# Side-chain substitutions in an antibody against an Acidimicrobiia ATP-binding protein

A protein surface rich in charged and polar side chains is already well served by water, and a binder has to compensate for the water it displaces. This site on an ATP-binding protein from Acidimicrobiia poses that problem across several strands and their neighbouring loops and helices.

Target sequence: MSGVANHTIEIEIPPRPDYVSLVRVVVAAAAELDPSLEPPRVDDLRVAVSEATTNAIQAHIRSGCTRPVRVSCQRSGGQVSVVVSDEGPGFDADALLQATPSDTPVRLGRESGMGISIMRALADESSIDSGPHGTDVHLRFEQP

Starting antibody Fv: VH: EVQLQESGAELMKPGASVKISCKATGYEIVDHSTEWIKQRPGHSLEWIGEIRPLRGRTYYNEKVKGKVTFTADASSNTAYMQLSSLTSEDSAVYYCARNIVDGSYWGQGTTLTVSS VL: DIELTQSPATLSVTPGDSVSLSCRASQSVGKNLHWYQQKSHESPRLLIKYASSLMSGIPSRFSGSGSGTDFTLSINSVETEDFGVYFCQQFNAYPLTFGGGTKLDIK

Computed backbone of the complex, before any changes:
């Protein structure tokens, strides 16, 4: 069955940290729809999405941008894809990882300053799309 | 693996229109920005613009105002650039690229020749 | 538009030499600048992102430095595979712009 329906959920949140939990709940619920991601993958998704959303909110706060952070979640072909979008300045993910290489286990849901490492460790694919428009963080989770 | 495959070389007459395609594999083209870049022989690279299907936005270099249109098709996983009112100044290699900021995924280039 | 000026336009060297290529922006771009290599009949290849971050798979003899308006791409001990044209590109503001290129040529 191809092309019948596109299962995309989009939400816009104020750039406030207290909205991270809302994003987490919505995206996890979407990932749990039939056919559900396995519970450990849903947990990984919760953590990775929380880190991406926190980064986007912080980019808006630092730049004084009051416009919403946007999160989309799409289910397709046994995959769950999440895109977290902000209108703040971009950043160099690889430079941050190189500057603070760590053998420390990834801390889930904590303010470790290692959010990029967490996203890359937990998602099956991740990428950062930055430009004058802002930043899109793409996270993909595959069903086992 | 991420790949971008462009349409083949085009030989066109002045005044015509052409549509160059950029088919993506390994990712969903509607979830990412697609950049379009022009290179005339012996010249540097010139950014034509970008399409951001997720946000429903397009950005065109002012130099190509009214000449270029970007579209993207989810069902074929293909981005398109249409050039109209062709002149010899449009003879160039045209590249598509996925978000040249985050990764180096470029099409192989499409050579357009506009002969008088 | 942010203009990027590359110098020199051509640089002739012998394999084993070390070189530096300059890129100057007409206004500050912070660290929002990339370096590309392009060989004949090939698509550009991203070497260095964000002025100084080396891309995976690029030899460590390449390095980048600078911020704001002045940027440098350095190649320690040039190899024959390094010959080609090098472009800088800014992504701080629309329109995205490229420098005119520096051709690295064998002496």
């Amino acid at each position: 069955m191809s092309g019948v329906a596109n299962h995309t959920i989009e939400i816009e949140i104020p750039p406030r940290p207290d909205y991270v939990s809302l994003v987490r709940v919505v995206v996890a619920a979407a990932a749990e729809l039939d056919p559900s991601l396995e519970p450990p993958r849903v947990d990984d998704l919760r953590v990775a999405v929380s880190e991406a959303t926190t980064n986007a909110i912080q980019a808006h706060i630092r730049s004084g941008c009051t416009r919403p952070v946007r999160v989309s979640c799409q289910r397709s072909g046994g995959q769950v894809s999440v895109v977290v979008s902000d209108e703040g300045p971009g950043f160099d993910a690889d430079a941050l990882l190189q500057a603070t290489p760590s053998d420390t286990p990834v801390r889930l849901g904590r303010e470790s300053g290692m959010g990029i490492s967490i996203m890359r460790a937990l998602a099956d694919e991740s990428s950062i799309d930055s430009g004058p428009h802002g930043t899109d963080v793409h996270l993909r989770f595959e069903q086992p | 693996e991420v790949q971008l495959q462009e349409s083949g070389a085009e030989l066109m007459k002045p005044g015509a229109s052409v549509k160059i395609s950029c088919k993506a594999t390994g990712y969903e083209i509607v979830d990412h920005s697609t950049e379009w870049i022009k290179q005339r022989p012996g010249h540097s690279l010139e950014w034509i613009g970008e399409i951001r299907p997720l946000r429903g936005r397009t950005y065109y270099n002012e130099k190509v105002k009214g000449k270029v249109t970007f579209t993207a098709d989810a069902s074929s996983n293909t981005a398109y650039m249409q050039l109209s009112s062709l002149t010899s100044e449009d003879s160039a290699v045209y590249y598509c690229a996925r978000n040249i900021v985050d990764g180096s995924y470029w099409g192989q280039g499409t050579t357009l020749t506009v002969s008088s | 538009d942010i203009e990027l000026t590359q110098s020199p336009a051509t640089l002739s060297v012998t394999p084993g030499d070390s070189v530096s290529l300059s890129c100057r922006a007409s206004q500050s771009v912070g660290k929002n600048l990339h370096w590309y290599q392009q060989k004949s009949h090939e698509s550009p290849r991203l070497l260095i992102k964000y002025a100084s971050s080396l891309m995976s798979g690029i030899p460590s003899r390449f390095s980048g430095s600078g911020s704001g308006t002045d940027f440098t791409l350095s190649i320690n001990s040039v190899e024959t595979e390094d010959f080609g044209v090098y472009f800088c590109q800014q992504f701080n503001a629309y329109p995205l712009t490229f420098g005119g290129g520096t051709k690295l040529d064998i002496k």

Every structure and binding effect here comes from a model's predictions, with nothing measured. Antibody residues carry H: (heavy) or L: (light) and are numbered sequentially along each chain, while target residues have no prefix. Each round modifies the current lead, initially the starting design.

## Round 1: H:p.Ser33Thr + H:p.Leu54Arg

H:Ser33 hydrogen-bonds to Asp129, while H:Leu54 grazes Glu10, Ser72, Val83 and Ser85. With threonine and arginine, the variant scores below the start and has no reliable pose. Either larger side chain might crowd the strands.

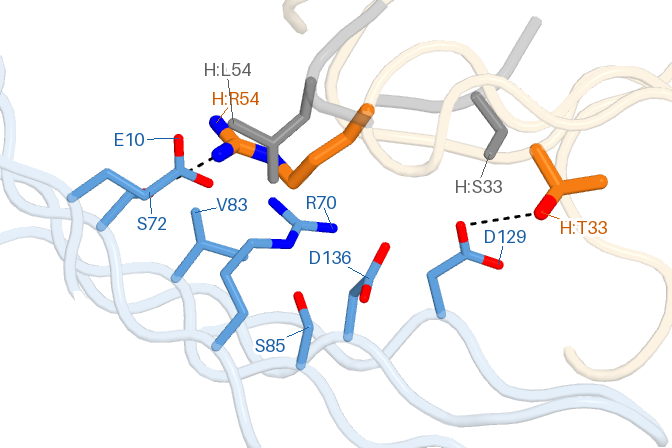
H:p.Ser33Thr + H:p.Leu54Arg with Ser72, Val83 and Asp129, showing old side chains in gray, new ones in orange and target residues in blue. These views use one predicted model apiece and draw its polar contacts as dashes; the discussion ignores those that don't recur across predictions.

## Round 2: H:p.Pro53Asn + H:p.Val101Ile + L:p.Ala93Asp

H:Pro53 has no consistent partner, H:Val101 brushes Ser130, and L:Ala93 brushes Pro132. Replacing all three is predicted to be damaging. The binding geometry becomes uncertain, and those faint contacts do not explain why.

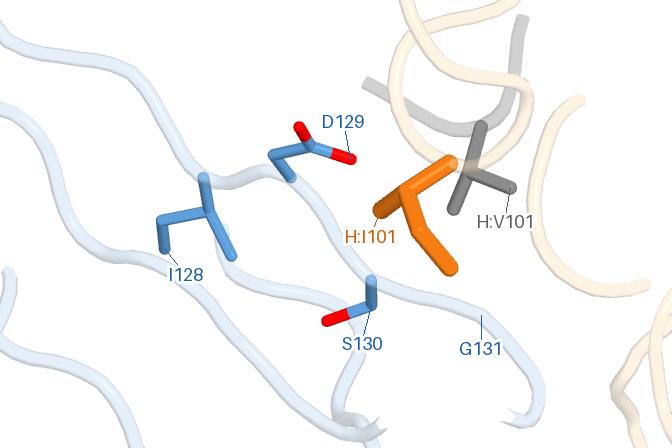
H:p.Val101Ile overlaid on the lead's pose, near Asp129 and Ser130.

## Round 3: L:p.Asn92Val + L:p.Tyr94Val

L:Asn92 skims Pro132, while L:Tyr94 rests against Pro132 and His133 and hydrogen-bonds to the latter. The double valine variant scores below the lead and cannot be placed confidently. Losing the tyrosine's reach may contribute.

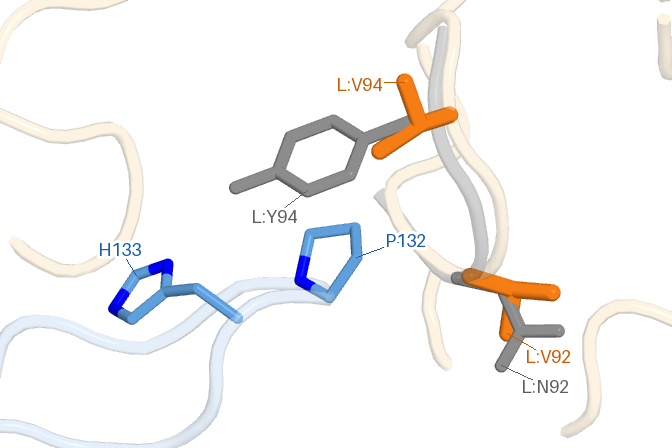
L:p.Asn92Val + L:p.Tyr94Val overlaid on the lead's pose, beside Pro132 and His133.

## Round 4: H:p.Leu54Val + H:p.Asn99Asp

H:Leu54 lies loosely over the strands, and H:Asn99 just reaches Asp129. Valine and aspartate together are predicted to be damaging, so the start remains the lead. No dependable pose emerges, though repulsion between the new carboxylate and Asp129 is plausible.

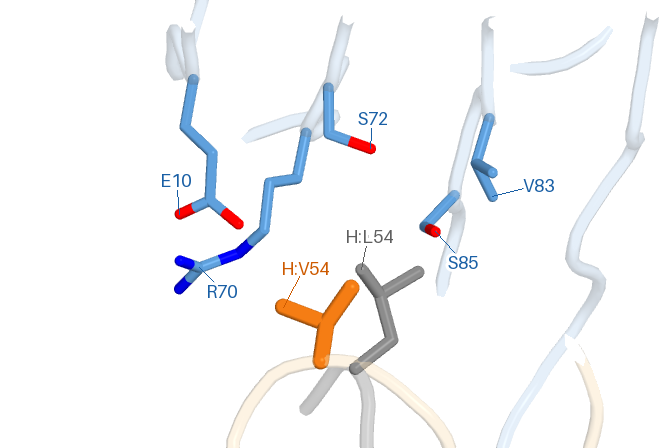
H:p.Leu54Val overlaid on the lead's pose, near Ser72, Val83 and Ser85.

## Round 5: H:p.Arg55Trp + H:p.Arg57Glu

In CDR-H2, H:Arg55 makes glancing contact with Arg70, Ser85 and Glu87, and H:Arg57 with Glu87. The tryptophan and glutamate variant scores above the start and becomes the current lead.

H:Trp55 lies across Glu10, Arg70, Val71 and Ser85, hydrogen-bonding to that serine, while H:Glu57 forms a salt bridge with Arg70. Elsewhere, H:His32 gains a hydrogen bond to Asp129, L:Tyr94 loses its bond to His133, and H:Arg52 sits near the like-charged Arg70. A broad ring and an acid probably complement the Arg70 patch better than two arginines, though their contributions cannot be separated.

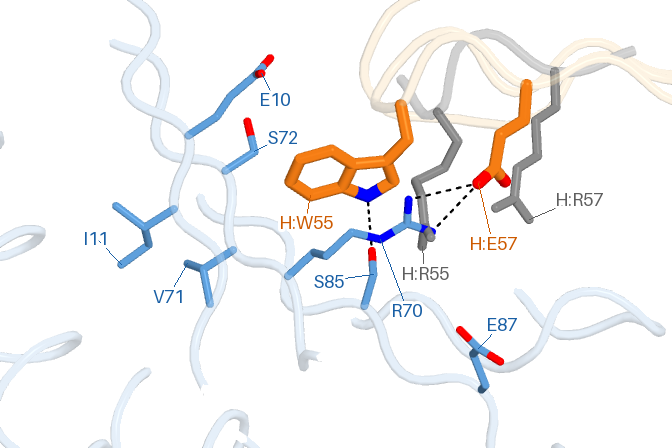
H:p.Arg55Trp + H:p.Arg57Glu with Glu10, Arg70, Val71 and Ser85.

## Round 6: H:p.Glu57Tyr + L:p.Ser53Arg

H:Glu57 pairs with Arg70, and L:Ser53 hydrogen-bonds to Asp92. Tyrosine and arginine in their place score far below the lead, leaving the pose unresolved. A neutral tyrosine cannot keep the salt bridge, which may be part of the cost.

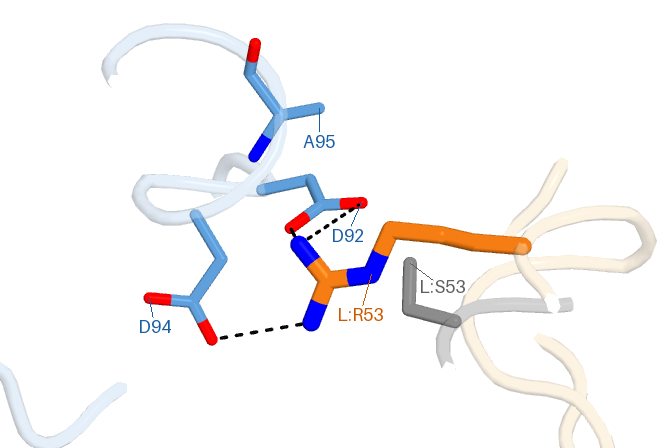
L:p.Ser53Arg near Asp92, Asp94 and Ala95.

## Round 7: H:p.Trp55Phe + H:p.Glu57Leu

H:Trp55 covers the patch around Ser85, and H:Glu57 balances Arg70. Substituting phenylalanine and leucine is predicted to be very damaging, with no trustworthy pose. Neither side chain can form hydrogen bonds or salt bridges, suggesting that hydrophobic bulk alone is insufficient here.

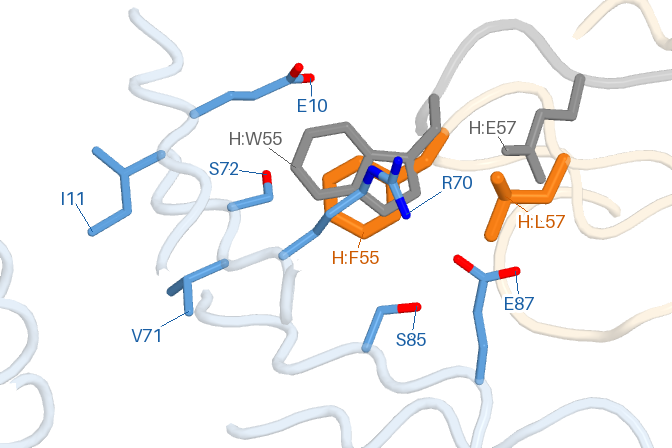
H:p.Trp55Phe + H:p.Glu57Leu with Glu10, Arg70 and Ser85.

## Round 8: H:p.Trp55Glu + L:p.Tyr94Val

H:Trp55 contacts Glu10, Arg70, Val71 and Ser85, while L:Tyr94 leans on Pro132. Exchanging these rings for glutamate and valine scores far below the lead. The model settles on no convincing arrangement, perhaps because packing surface shrinks and an acid would face Glu10.

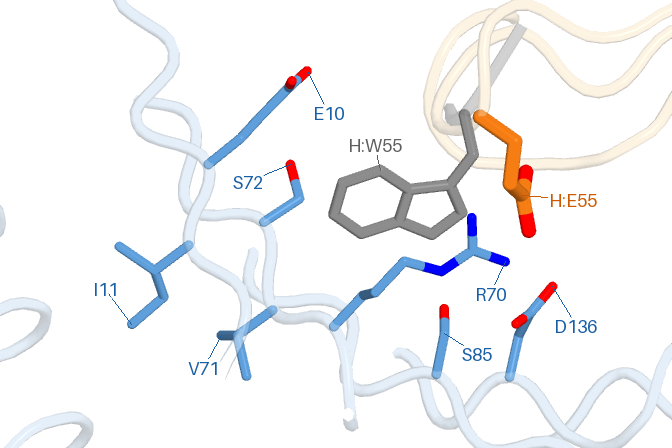
H:p.Trp55Glu overlaid on the lead's pose, near Glu10, Arg70 and Ser85.

## Round 9: H:p.Ile100Glu + H:p.Asp102Phe + L:p.Tyr50Leu

In the lead's CDR-H3, H:Ile100 sits against Asp129, and H:Asp102 forms a salt bridge with Arg120 but lies near the negative Asp94. L:Tyr50 contacts Phe91 and Asp92. The triple substitution scores far above the lead and is carried forward.

H:Glu100 meets Ser127 and hydrogen-bonds to the Ile128 backbone, H:Phe102 presses against Arg120 and Ile128, and L:Leu50 touches Ala93. H:Val101 now reaches Phe91, and H:Ser33 replaces H:His32 in bonding to Asp129. Moving the acid along the loop may relieve repulsion while letting a ring cover nonpolar surface, but the gain belongs to the whole set.

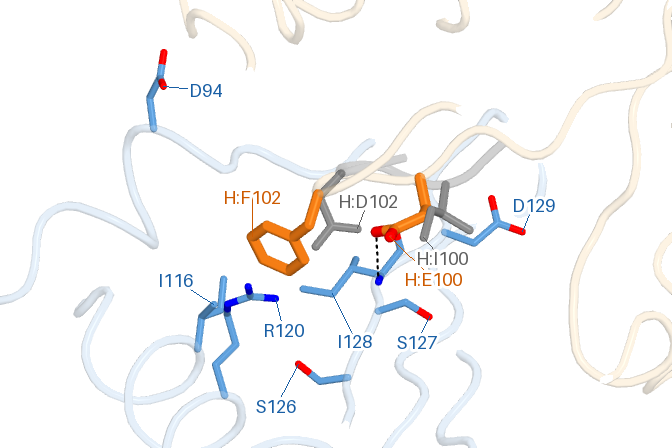
H:p.Ile100Glu + H:p.Asp102Phe with Asp94, Arg120, Ser127 and Ile128.

## Round 10: H:p.Asp31Glu + L:p.Tyr94Ile

H:Asp31 lightly contacts Gln74 and His138, and L:Tyr94 rests on Pro132. The change to glutamate and isoleucine is predicted to be strongly damaging.

The H:Glu31 backbone hydrogen-bonds to His138, L:Ile94 contacts Pro132 and His133, and H:His32 bonds to Asp129 and His138. However, H:Ser33 loses its bond to Asp129 and H:Arg52 its packing with His133. Those losses may outweigh the additions.

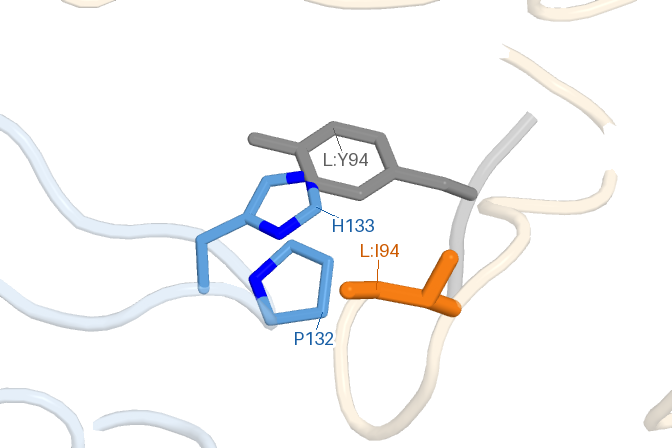
L:p.Tyr94Ile beside Pro132 and His133.

## Round 11: H:p.His32Phe + H:p.Phe102Ser

H:His32 lies against His138, and H:Phe102 against Arg120 and Ile128. With phenylalanine and serine respectively, the design scores far below the lead.

H:Phe32 keeps the His138 contact, but H:Ser102 only skims Ser126, Ser127 and Ile128. H:Glu100 trades its packing and Ile128 backbone bond for a hydrogen bond to Ser127, and H:Val101 leaves Phe91. Although H:Leu54 gains contact with Ser72, removing the ring probably loosens CDR-H3.

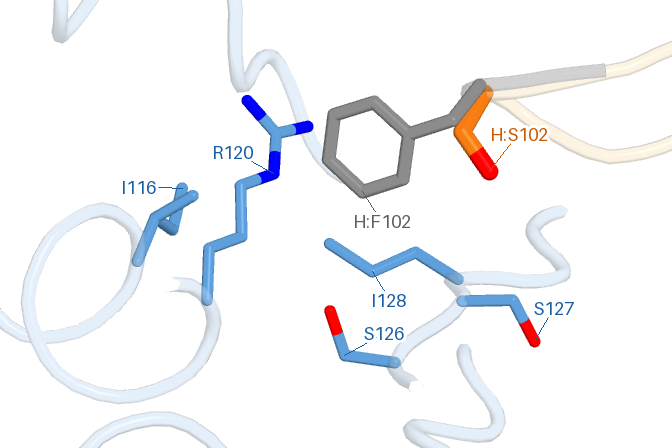
H:p.Phe102Ser with Arg120, Ser127 and Ile128.

## Round 12: H:p.Arg52Leu + L:p.Ser53Arg

H:Arg52, though close to Arg70, contacts His133 and forms a salt bridge with Asp136. L:Ser53 now only brushes Asp94. Leucine and arginine here are predicted to be severely damaging, and no firm pose results. Losing the bridge may cost more than easing repulsion saves, but L:Arg53, also present in round 6, could be responsible.

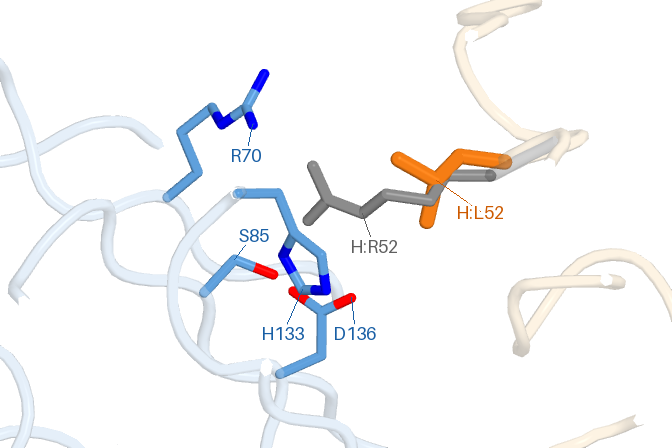
H:p.Arg52Leu overlaid on the lead's pose, near Arg70, His133 and Asp136.

## Round 13: H:p.Glu100Gln + L:p.Ser53Asp

H:Glu100 engages Ser127 and the Ile128 backbone, while L:Ser53 grazes Asp94. The glutamine and aspartate variant scores far below the lead.

H:Gln100 keeps the backbone bond and lies along Ser127, Ile128 and Asp129. L:Asp53 has no stable partner, and H:Ser33 loses its Asp129 bond. These modest shifts hardly explain so large a drop, although an acid near Asp94 may be unfavorable.

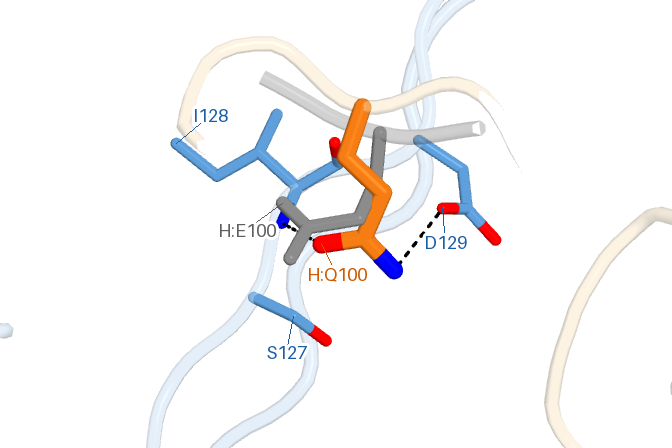
H:p.Glu100Gln with Ser127, Ile128 and Asp129.

## Round 14: H:p.Glu100Met + L:p.Ala93Ile

H:Glu100 hydrogen-bonds to the Ile128 backbone, and L:Ala93 sits at the edge of Pro132. Methionine and isoleucine are predicted to be highly damaging.

H:Met100 retains Ser127 contact without the backbone bond, and L:Ile93 still only skims Pro132. The Asp129 bond passes from H:Ser33 to H:His32. Together with round 13, this hints that glutamate supports the local hydrogen bonds, though neither round isolates it.

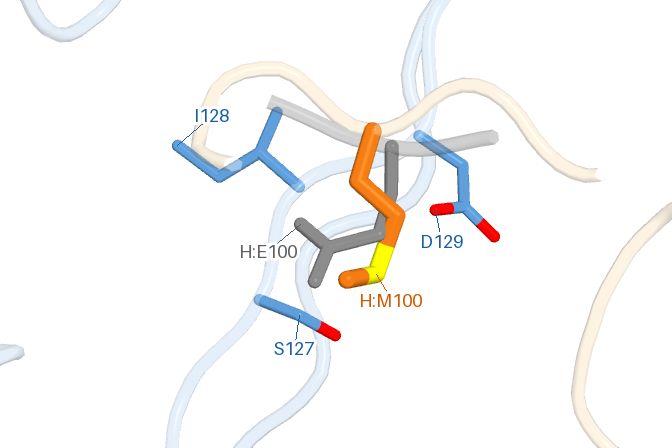
H:p.Glu100Met with Ser127, Ile128 and Asp129.

## Round 15: H:p.Asp31Leu + L:p.Phe91Thr

H:Asp31 has marginal contact with Gln74 and His138, as does L:Phe91 with Ser130, Gly131 and Pro132. Leucine and threonine are predicted to be advantageous together, and both are kept.

H:Leu31 nestles against Gln74 and bonds to His138 through its backbone, while L:Thr91 only brushes Gly131 and Pro132. H:His32 gains a hydrogen bond to His138, and H:Leu54 settles against Ser72. Leucine may be easier to bury than aspartate, though the threonine could also help indirectly.

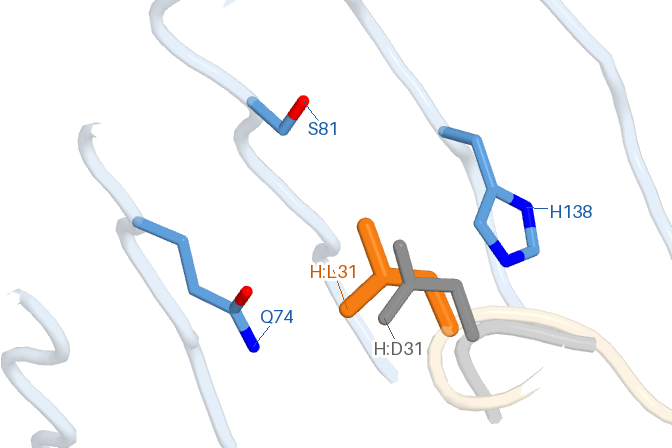
H:p.Asp31Leu with Gln74, Ser81 and His138.

## The final design

The best design combines the substitutions of rounds 5, 9 and 15. It scores far above the start and has a confidently predicted interface.

Final sequence: VH: EVQLQESGAELMKPGASVKISCKATGYEIVLHSTEWIKQRPGHSLEWIGEIRPLWGETYYNEKVKGKVTFTADASSNTAYMQLSSLTSEDSAVYYCARNEVFGSYWGQGTTLTVSS VL: DIELTQSPATLSVTPGDSVSLSCRASQSVGKNLHWYQQKSHESPRLLIKLASSLMSGIPSRFSGSGSGTDFTLSINSVETEDFGVYFCQQTNAYPLTFGGGTKLDIK

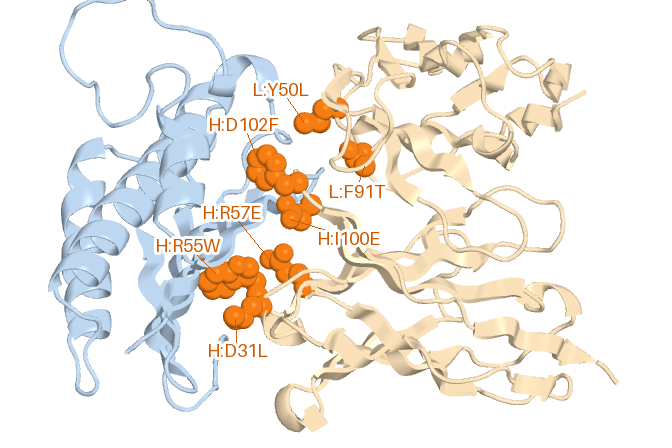
The final complex, with the target pale blue, the binder pale orange and side chains that differ from the start as orange spheres.

## What this target wants from a binder

The predictions favor an interface carried mainly by the heavy chain. In CDR-H2, that means a large hydrogen-bonding ring at H:55 over Ser85, an acid at H:57 facing Arg70, and arginine at H:52 facing Asp136. In CDR-H3, they favor glutamate at H:100 beside the Ile128 backbone, valine at H:101 against the target's Phe91, and an aromatic ring at H:102 against Arg120 and Ile128.

Around that core, the favored design has leucine at H:31 on Gln74, with H:His32 and H:Ser33 hydrogen-bonding to His138 and Asp129. The light chain adds packing, through L:Leu50 on the target's Phe91 and L:Tyr94 and L:Leu96 on Pro132.

The predictions argue against removing the CDR-H2 salt bridges, shrinking the rings at H:55, H:102 or L:94, neutralizing H:100, or placing a charge at L:53. Because every round combines substitutions, each of these single-position preferences remains an inference.